# Mutations in a minibinder against the globin domain of Dictyostelium discoideum flavohemoprotein B

Target sequence: MLSQKSIQIIKSTVPLLEKYGVEITSLFYKNMFEAQPQFLNIFNHSNQRNQKQPVALANTILQSAIHIEKLNEINLMPIVHKHVALGITPEMYPIVGAHLLGAMKTVMQDEATPEIMAAWTEAYRAVAQAFMDAEE

Starting binder sequence: SDDDTIREIEAGAKAVFGALLRYIIFGVGYSRKEERKIVREAKRLLRAVKKQIKKAKSPEKLEELKSVKELIEFNLRLALDYFDIPENE

The predicted pose of the binder on its target:
Amino acid sequence: MLSQKSIQIIKSTVPLLEKYGVEITSLFYKNMFEAQPQFLNIFNHSNQRNQKQPVALANTILQSAIHIEKLNEINLMPIVHKHVALGITPEMYPIVGAHLLGAMKTVMQDEATPEIMAAWTEAYRAVAQAFMDAEE
Amino acid sequence: SDDDTIREIEAGAKAVFGALLRYIIFGVGYSRKEERKIVREAKRLLRAVKKQIKKAKSPEKLEELKSVKELIEFNLRLALDYFDIPENE
Repeated sequence: MLSQKSIQIIKSTVPLLEKYGVEITSLFYKNMFEAQPQFLNIFNHSNQRNQKQPVALANTILQSAIHIEKLNEINLMPIVHKHVALGITPEMYPIVGAHLLGAMKTVMQDEATPEIMAAWTEAYRAVAQAFMDAEE
Repeated sequence: SDDDTIREIEAGAKAVFGALLRYIIFGVGYSRKEERKIVREAKRLLRAVKKQIKKAKSPEKLEELKSVKELIEFNLRLALDYFDIPENE
């Protein structure tokens, strides 16, 4: 569950995500696969989808910020399949988060204030926990 | 009740959104059948929320339903585009 302060900060980042979103997600995938080449066997199944993936993620992150109050109370169990056999492990979620948040910090530079980074770190941890709970 | 139905529509919209987010981050290979199931569920939720919007009497409920509809519309557009599924299946 996100704090009310973090919710307000995340909503305020919508213009920044509109401006920088695709650059952030493109850098995220580039840096992550350079540092973790083994993730290529898991995260990139199709050349067509690989080309769409940064834009799709950027749009999804933007919608997360727009609808953050609703998504703060997400229950993934009704439709999310338990895909433990897909090769995703709990240890991967901090690694993914570090690259995503790091890309946000790098691309936004001074506009990524400590308060913005703390709010998005809290949001990522909440979403990652919801995914890990749904996998149990 | 209509309130229970609205809560179920919102919960479904969030569940579809979470499934799409996880799929896109990790690029996990759902079967084509599961991809179509996600699209079908988004379409079902869209019809359901439109019905509730027509029935809504309070401005607060109408605004909430419109917000949920926006999320459902995003889910459907994203799923159709990312899974490369024609709208008419």

All structures and outcomes here were computed, with no assay behind them.

## Round 1: F17->H/G29->S/S67->L/Y82->N

In the starting binder, the first template, F17 of helix 1 lay against target T60, Q63, S64 and L71, while loop residue G29 grazed target H45. In helix 3, S67 hydrogen-bonded to target K70, and Y82 rested on target R49, K52, Q53 and A56.

The predicted effect of the four mutations on binding was negative, and the template stayed. H17 hydrogen-bonded to target S64, S29 met target H45, and L67 exchanged the K70 bond for contact with target H67. N82 reached only target R49. Lost aromatic packing may have outweighed the new polar contacts.

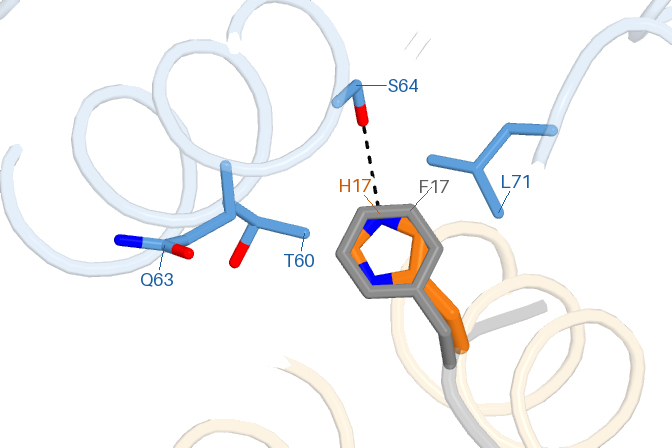
F17->H beside target T60, Q63, S64 and L71, with the old side chain gray, the new one orange and target residues blue. These views use one predicted model apiece and draw its polar contacts as dashes; the text goes by what most predictions agree on, which may be fewer bonds.

## Round 2: K14->V/R22->A/I25->L/E64->D

In binder helix 1, K14 touched target K70, L71 and I74 and hydrogen-bonded to the K70 backbone. R22 lay on target F131 and formed a salt bridge with E135, while I25 touched target L57. E64 in helix 3 paired with target K70.

This variant was predicted to bind more strongly and became the template. V14 settled against target L71, I74 and L76, and L25 reached target F28, L57 and V96. A22 retained target F131, but both salt bridges disappeared. A better fit to nonpolar surfaces probably compensated, although no mutation was tested alone.

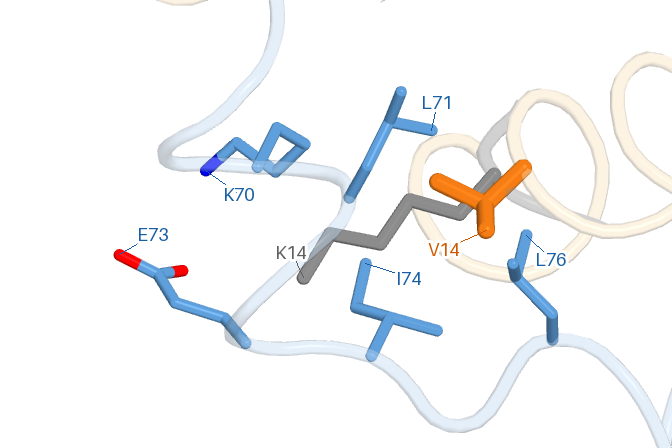
K14->V with target K70, L71, E73, I74 and L76.

## Round 3: G18->F/I24->Y/G27->F/F74->S

Binder G18 in helix 1 skimmed target L76, V80 and F131, as loop residue G27 did target I42 and F43. I24 rested on target A56 and L57, its backbone bonded to target Y29. F74 in helix 3 covered target N59, T60 and Q63.

With these mutations, modelled binding weakened, and none was kept. The binder shifted: F18 met target M77, Y24 added target Q53, and F27 lodged among target F28, Y29, M32, F39 and F43. S74 retained only target Q63. The added bulk may have displaced the binder while serine removed support.

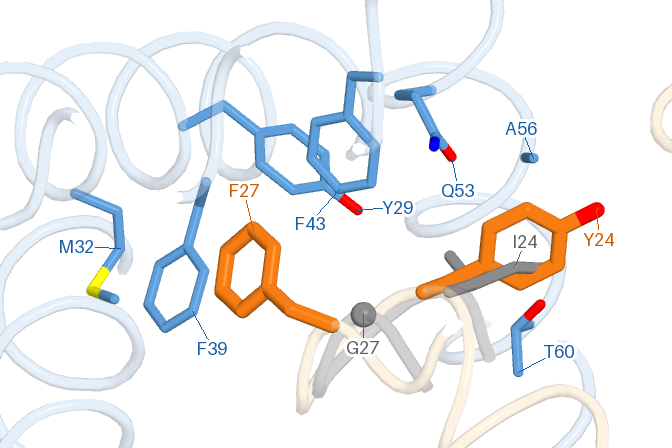
I24->Y/G27->F with target Y29, M32, F39, F43, Q53 and A56.

## Round 4: A15->Y/F17->I/F26->M/V28->I

Binder A15 touched target I79, and F17 occupied its patch around target S64. F26, at the end of helix 1, sat among target I88, Y93, V96, Y124 and F131. Loop residue V28 met target L86 and I88.

In this variant, the computed interaction was greatly weakened, so the template stood. Y15 gained a bond to the target I79 backbone, but I17 touched only target S64 and H67. M26 lost target I88 and V96, and I28 moved to target H83. Removing both phenylalanine rings plausibly loosened the packing of helix 1.

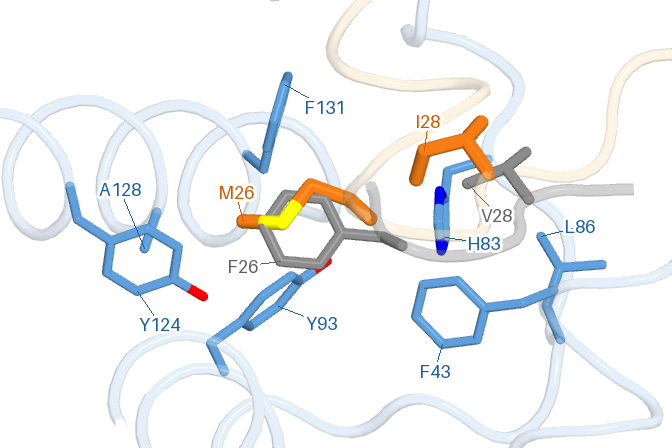
F26->M/V28->I with target H83, L86, Y93, Y124, A128 and F131.

## Round 5: G29->N/E70->S/L78->Q

Binder G29 had no lasting partner. In helix 3, E70 brushed target H67 and L78 lay on target A56.

The predicted effect on binding was neutral, leaving the template unchanged. N29 hydrogen-bonded to the backbone of target I42 and N44, and S70 remained peripheral. Q78 kept the packing and bonded to target T60 and the A56 backbone. These bonds may only have repaid the cost of stripping water from the amides.

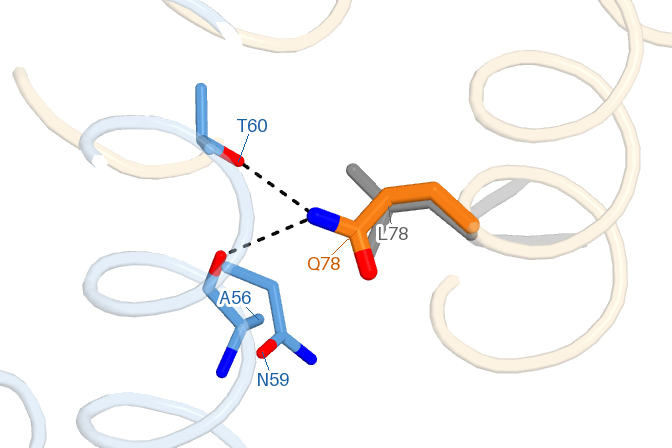
L78->Q with target A56, N59 and T60.

## Round 6: A11->L/A19->N/R32->Q/E34->W

In binder helix 1, A11 lightly touched target I74 and I79, and A19 just reached target V80. In helix 2, R32 lacked a stable contact and E34 lay on target V84.

The variant was expected to bind on par with the template and was set aside. L11 met target I74, N19 target V80, and W34 target V80 and H83, while Q32 stayed free. Losses elsewhere, including binder L25 against target V96, may have offset these gains.

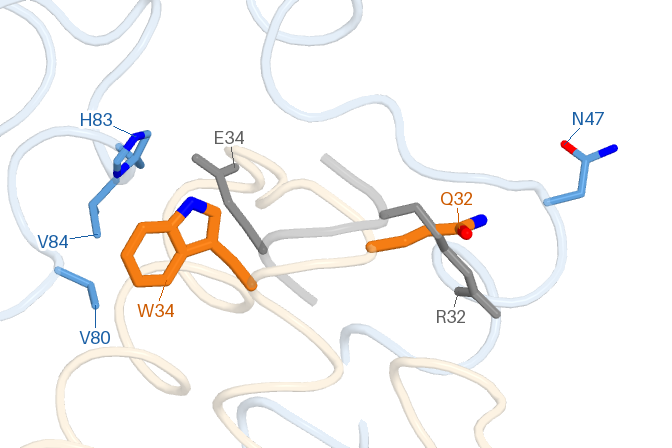
E34->W/R32->Q with target N47, V80, H83 and V84.

## Round 7: A15->I/F17->Q/Y23->Q/D81->Q

Binder A15 rested on target I79, and F17 on target T60, Q63, S64 and L71. Y23 in helix 1 had no consistent partner, while D81 in helix 3 formed a salt bridge with target K52.

With these mutations, predicted binding held steady, and the template was retained. I15 spread over target P78, I79 and K82. Q17 hydrogen-bonded to target S64, Q23 to target R49, and the Q81 backbone to target K52. The ring at binder position 17 thus seemed replaceable, at least alongside other new contacts.

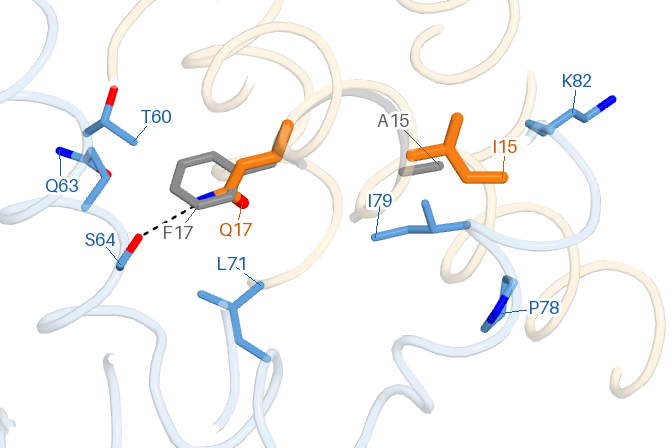
F17->Q/A15->I with target T60, S64, L71, P78, I79 and K82.

## Round 8: E10->F/I24->Y/V28->E/E34->K

Binder E10 in helix 1 formed a salt bridge with target K70. I24 lay on target A56 and L57, V28 on target L86 and I88, and E34 on target V84.

The modelled interaction was sharply weakened, and the variant was dropped. F10 and K34 scarcely reached the target, Y24 added target T60, and E28 lost target I88. A carboxylate on a nonpolar patch was a likely burden. I24->Y had also accompanied the decline in round 3, suggesting crowding, though neither round isolated it.

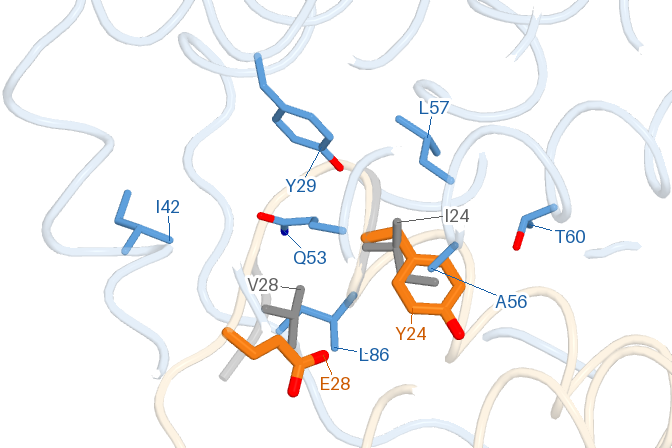
I24->Y/V28->E with target Y29, A56, L57, T60 and L86.

## Round 9: D3->S/V28->I/Y30->F

Binder D3, early in helix 1, had no regular partner. In the loop, V28 touched target L86 and I88, and Y30 touched target V84.

The computed effect on binding was neutral, and the template stayed. S3 remained free, while I28 and F30 kept their predecessors' contacts, as suited such conservative changes. This made V28->I an unlikely sole cause of the decline in round 4.

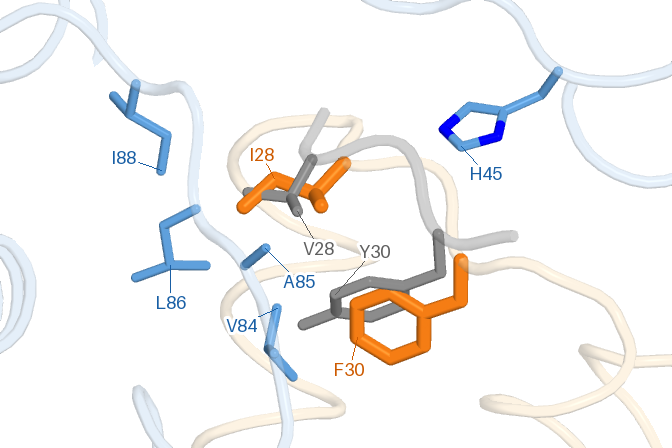
V28->I/Y30->F with target V84, L86 and I88.

## Round 10: A11->M/A15->F/V28->Y/D84->L

Binder A11 grazed target I74 and I79, A15 touched target I79, and V28 met target L86 and I88. D84, beyond helix 3, made no persistent contact.

Binding was predicted to match that of the template, which was kept. M11 and F15 both reached target I74, and L84 met target Q48 and R49. Y28 lay against target V80, V84 and I88 and hydrogen-bonded to target Y93 and E135. Helix 3 lost contacts with target K52, Q53 and A56, perhaps cancelling any benefit.

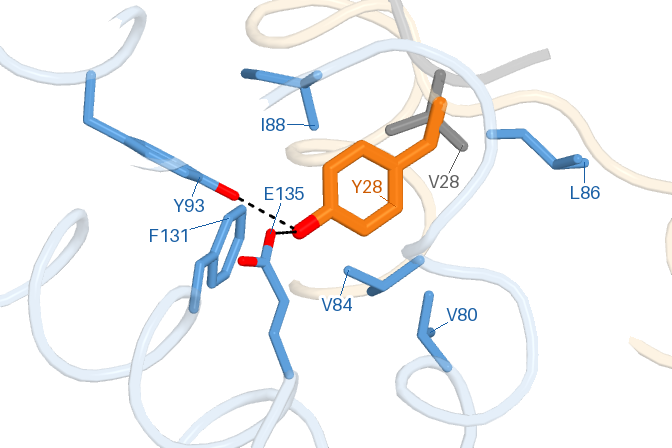
V28->Y with target V80, V84, I88, Y93 and E135.

## Round 11: G18->F/G29->N/E70->S/L78->Q

Binder G18 made only glancing contact with target L76, V80 and F131. G29 was unengaged, E70 brushed target H67, and L78 rested on target A56.

With these mutations, predicted binding improved slightly, and the variant became the template. F18 nestled among target L71, L76, V127 and F131. Q78 again bonded to target A56 and T60, while N29 and S70 hardly engaged. The other three mutations had been neutral together in round 5, so the gain pointed to F18, which presumably filled a hydrophobic hollow. Its setting appeared to matter, since the same ring had missed this site in the shifted complex of round 3.

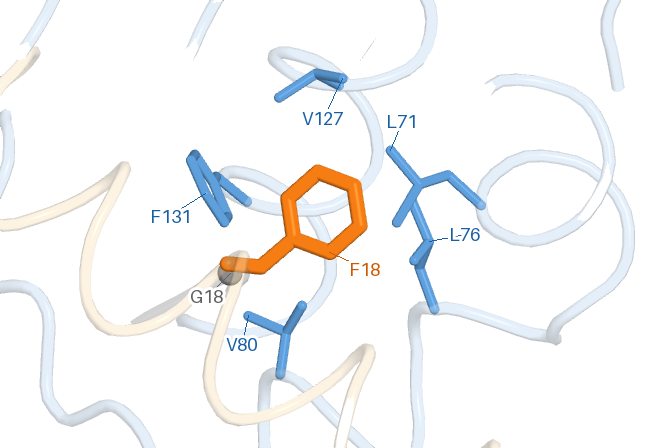
G18->F with target L71, L76, V80, V127 and F131.

## Round 12: E10->Q/A11->R/E87->P

Binder E10 paired with target K70, A11 skimmed target I74 and I79, and E87 in the tail had no stable partner.

In this variant, the predicted interaction was preserved, and the template did not change. Q10 gave up the salt bridge, R11 lay along target I74 and M77, and P87 remained free. The bridge may have been worth little, as is common for ion pairs exposed to water.

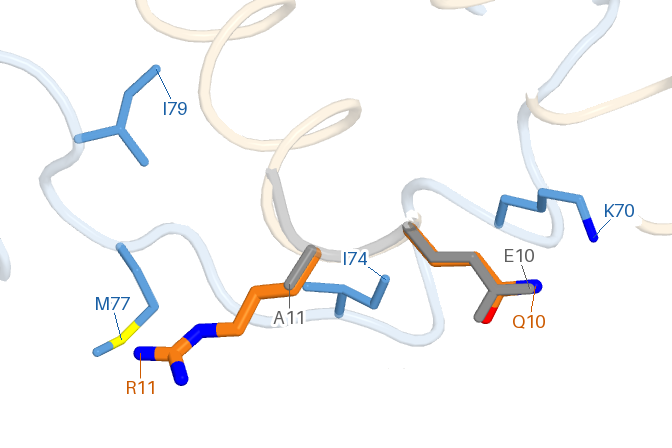
A11->R/E10->Q with target K70, I74, M77 and I79.

## Round 13: E10->Q/A11->R/K37->A/V68->L

Target K70 formed a salt bridge with binder E10 and lightly touched V68 in binder helix 3. A11 lay near target I74 and I79, and K37 in helix 2 was unengaged.

The modelled effect on binding was neutral, and nothing was carried forward. Q10 and L68 both leaned on target K70, and Q10 hydrogen-bonded to target E73. R11 and A37 offered little or no contact. The new interactions may simply have balanced the lost bridge.

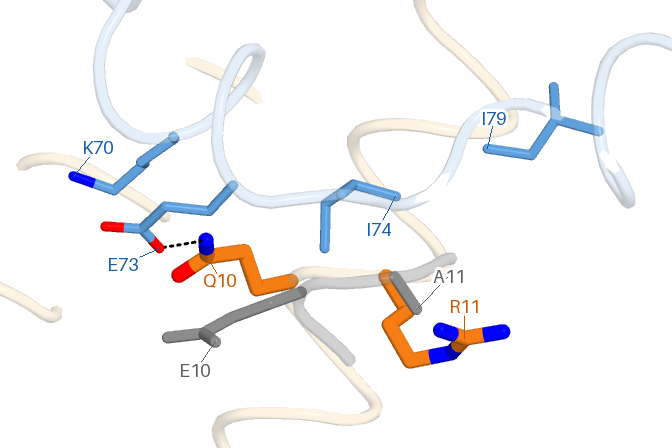
E10->Q/A11->R with target K70, E73, I74 and I79.

## Round 14: E10->Q/Y23->A/V68->L

Binder E10 paired with target K70, which V68 just reached. In this template, Y23 rested on target H45 and hydrogen-bonded to target R49.

The variant was expected to bind slightly more strongly and became the template. Q10 and L68 lay against target K70, while A23 had no lasting contact. Binder N29 gained a hydrogen bond to the target I42 backbone, and S67 one to target K70. Comparison with round 13 hinted that trimming Y23 let the nearby loop settle, but those variants also differed at binder positions 11 and 37.

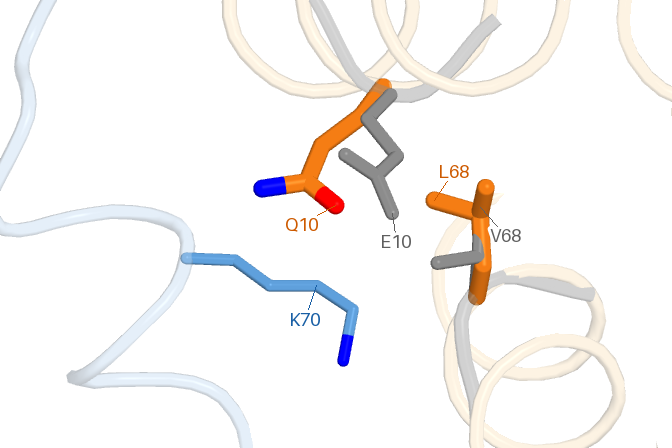
E10->Q/V68->L with target K70.

## Round 15: Q10->D/A15->N/K37->Y

Binder Q10 touched target K70 and A15 touched target I79, while K37 had no regular partner.

With these mutations, computed binding held steady, and the template stood. D10 formed a salt bridge with target K70, N15 bonded to the target P78 backbone, and Y37 met target V80 and H81. Binder S67 lost its bond to target K70, suggesting that the lysine had merely traded partners.

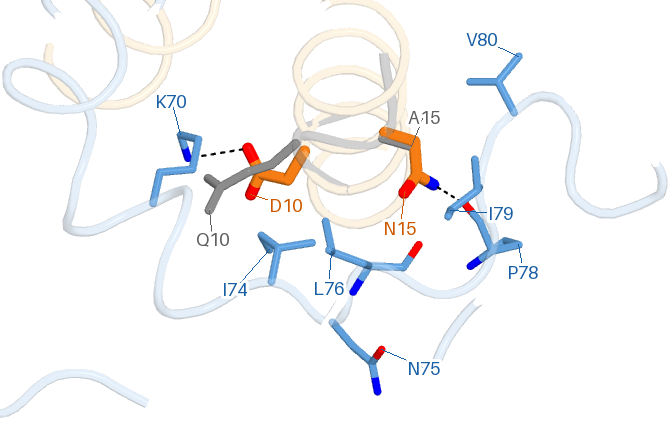
A15->N/Q10->D with target K70, I74, P78 and I79.

## Round 16: Q10->I/A15->M/E41->D/S67->D

Binder Q10 lay against target K70, to which S67 hydrogen-bonded. A15 touched target I79, and E41 in helix 2 was free.

The predicted interaction was preserved, and the template was retained. I10 met target I74, M15 spanned target I79 and H83, and D41 stayed free. D67 hydrogen-bonded to target H67 and formed a salt bridge with target K70. The contacts did not explain why these additions brought no gain.

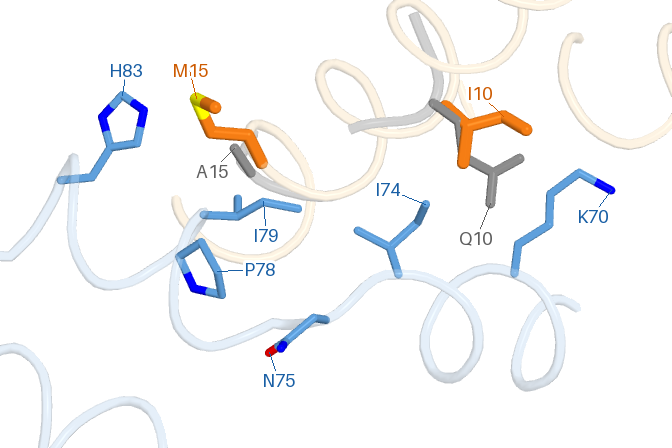
A15->M/Q10->I with target K70, I74, I79 and H83.

## What the predictions favored

The best design was the round 14 template, which combined the mutations of rounds 2, 11 and 14 and was predicted to bind far better than the start.

Its sequence: SDDDTIREIQAGAVAVFFALLAAILFGVNYSRKEERKIVREAKRLLRAVKKQIKKAKSPEKLEDLKSLKSLIEFNLRQALDYFDIPENE

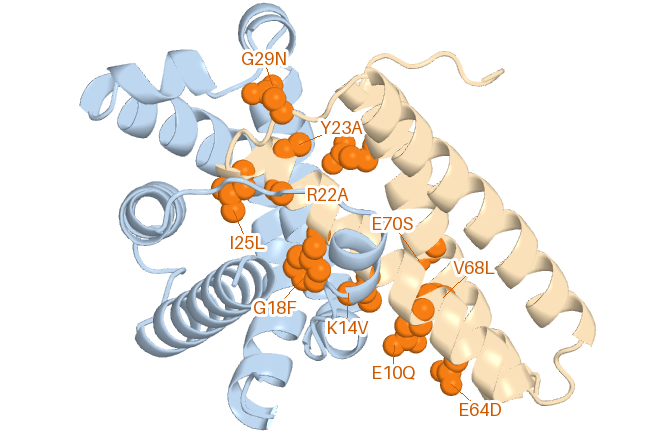
The whole final complex, with the target pale blue, the binder pale orange and side chains that differ from the start as orange spheres.

The predictions favored a hydrophobic face on binder helix 1. V14 lay against target L71, and F18 sat among target L71, I74, L76, V127 and F131, with a small A22 beside that last ring. Aliphatic I24 and L25 covered the region around target L57, and aromatic F26 met target I88, Y93, V96, Y124 and F131. F17 suited the partly polar patch at target T60 and S64, though glutamine was tolerated in one combination. Binder position 28 accepted valine, isoleucine or tyrosine.

Helix 3 supplied mixed support: S67 and L68 at target K70, F74 over target T60, Q78 bonding to target A56 and T60, acidic D81 at target K52, and Y82 against target N47 and Q53. Extra contacts from binder positions 11, 15, 34 and 37 brought no evident benefit, and several salt bridges were dispensable.

The predictions disfavored combinations that put tyrosine at binder position 24, phenylalanine at 27 or glutamate at 28, or that removed the rings of F26, F74 or Y82. Each came with other mutations, so these cautions remained inferences.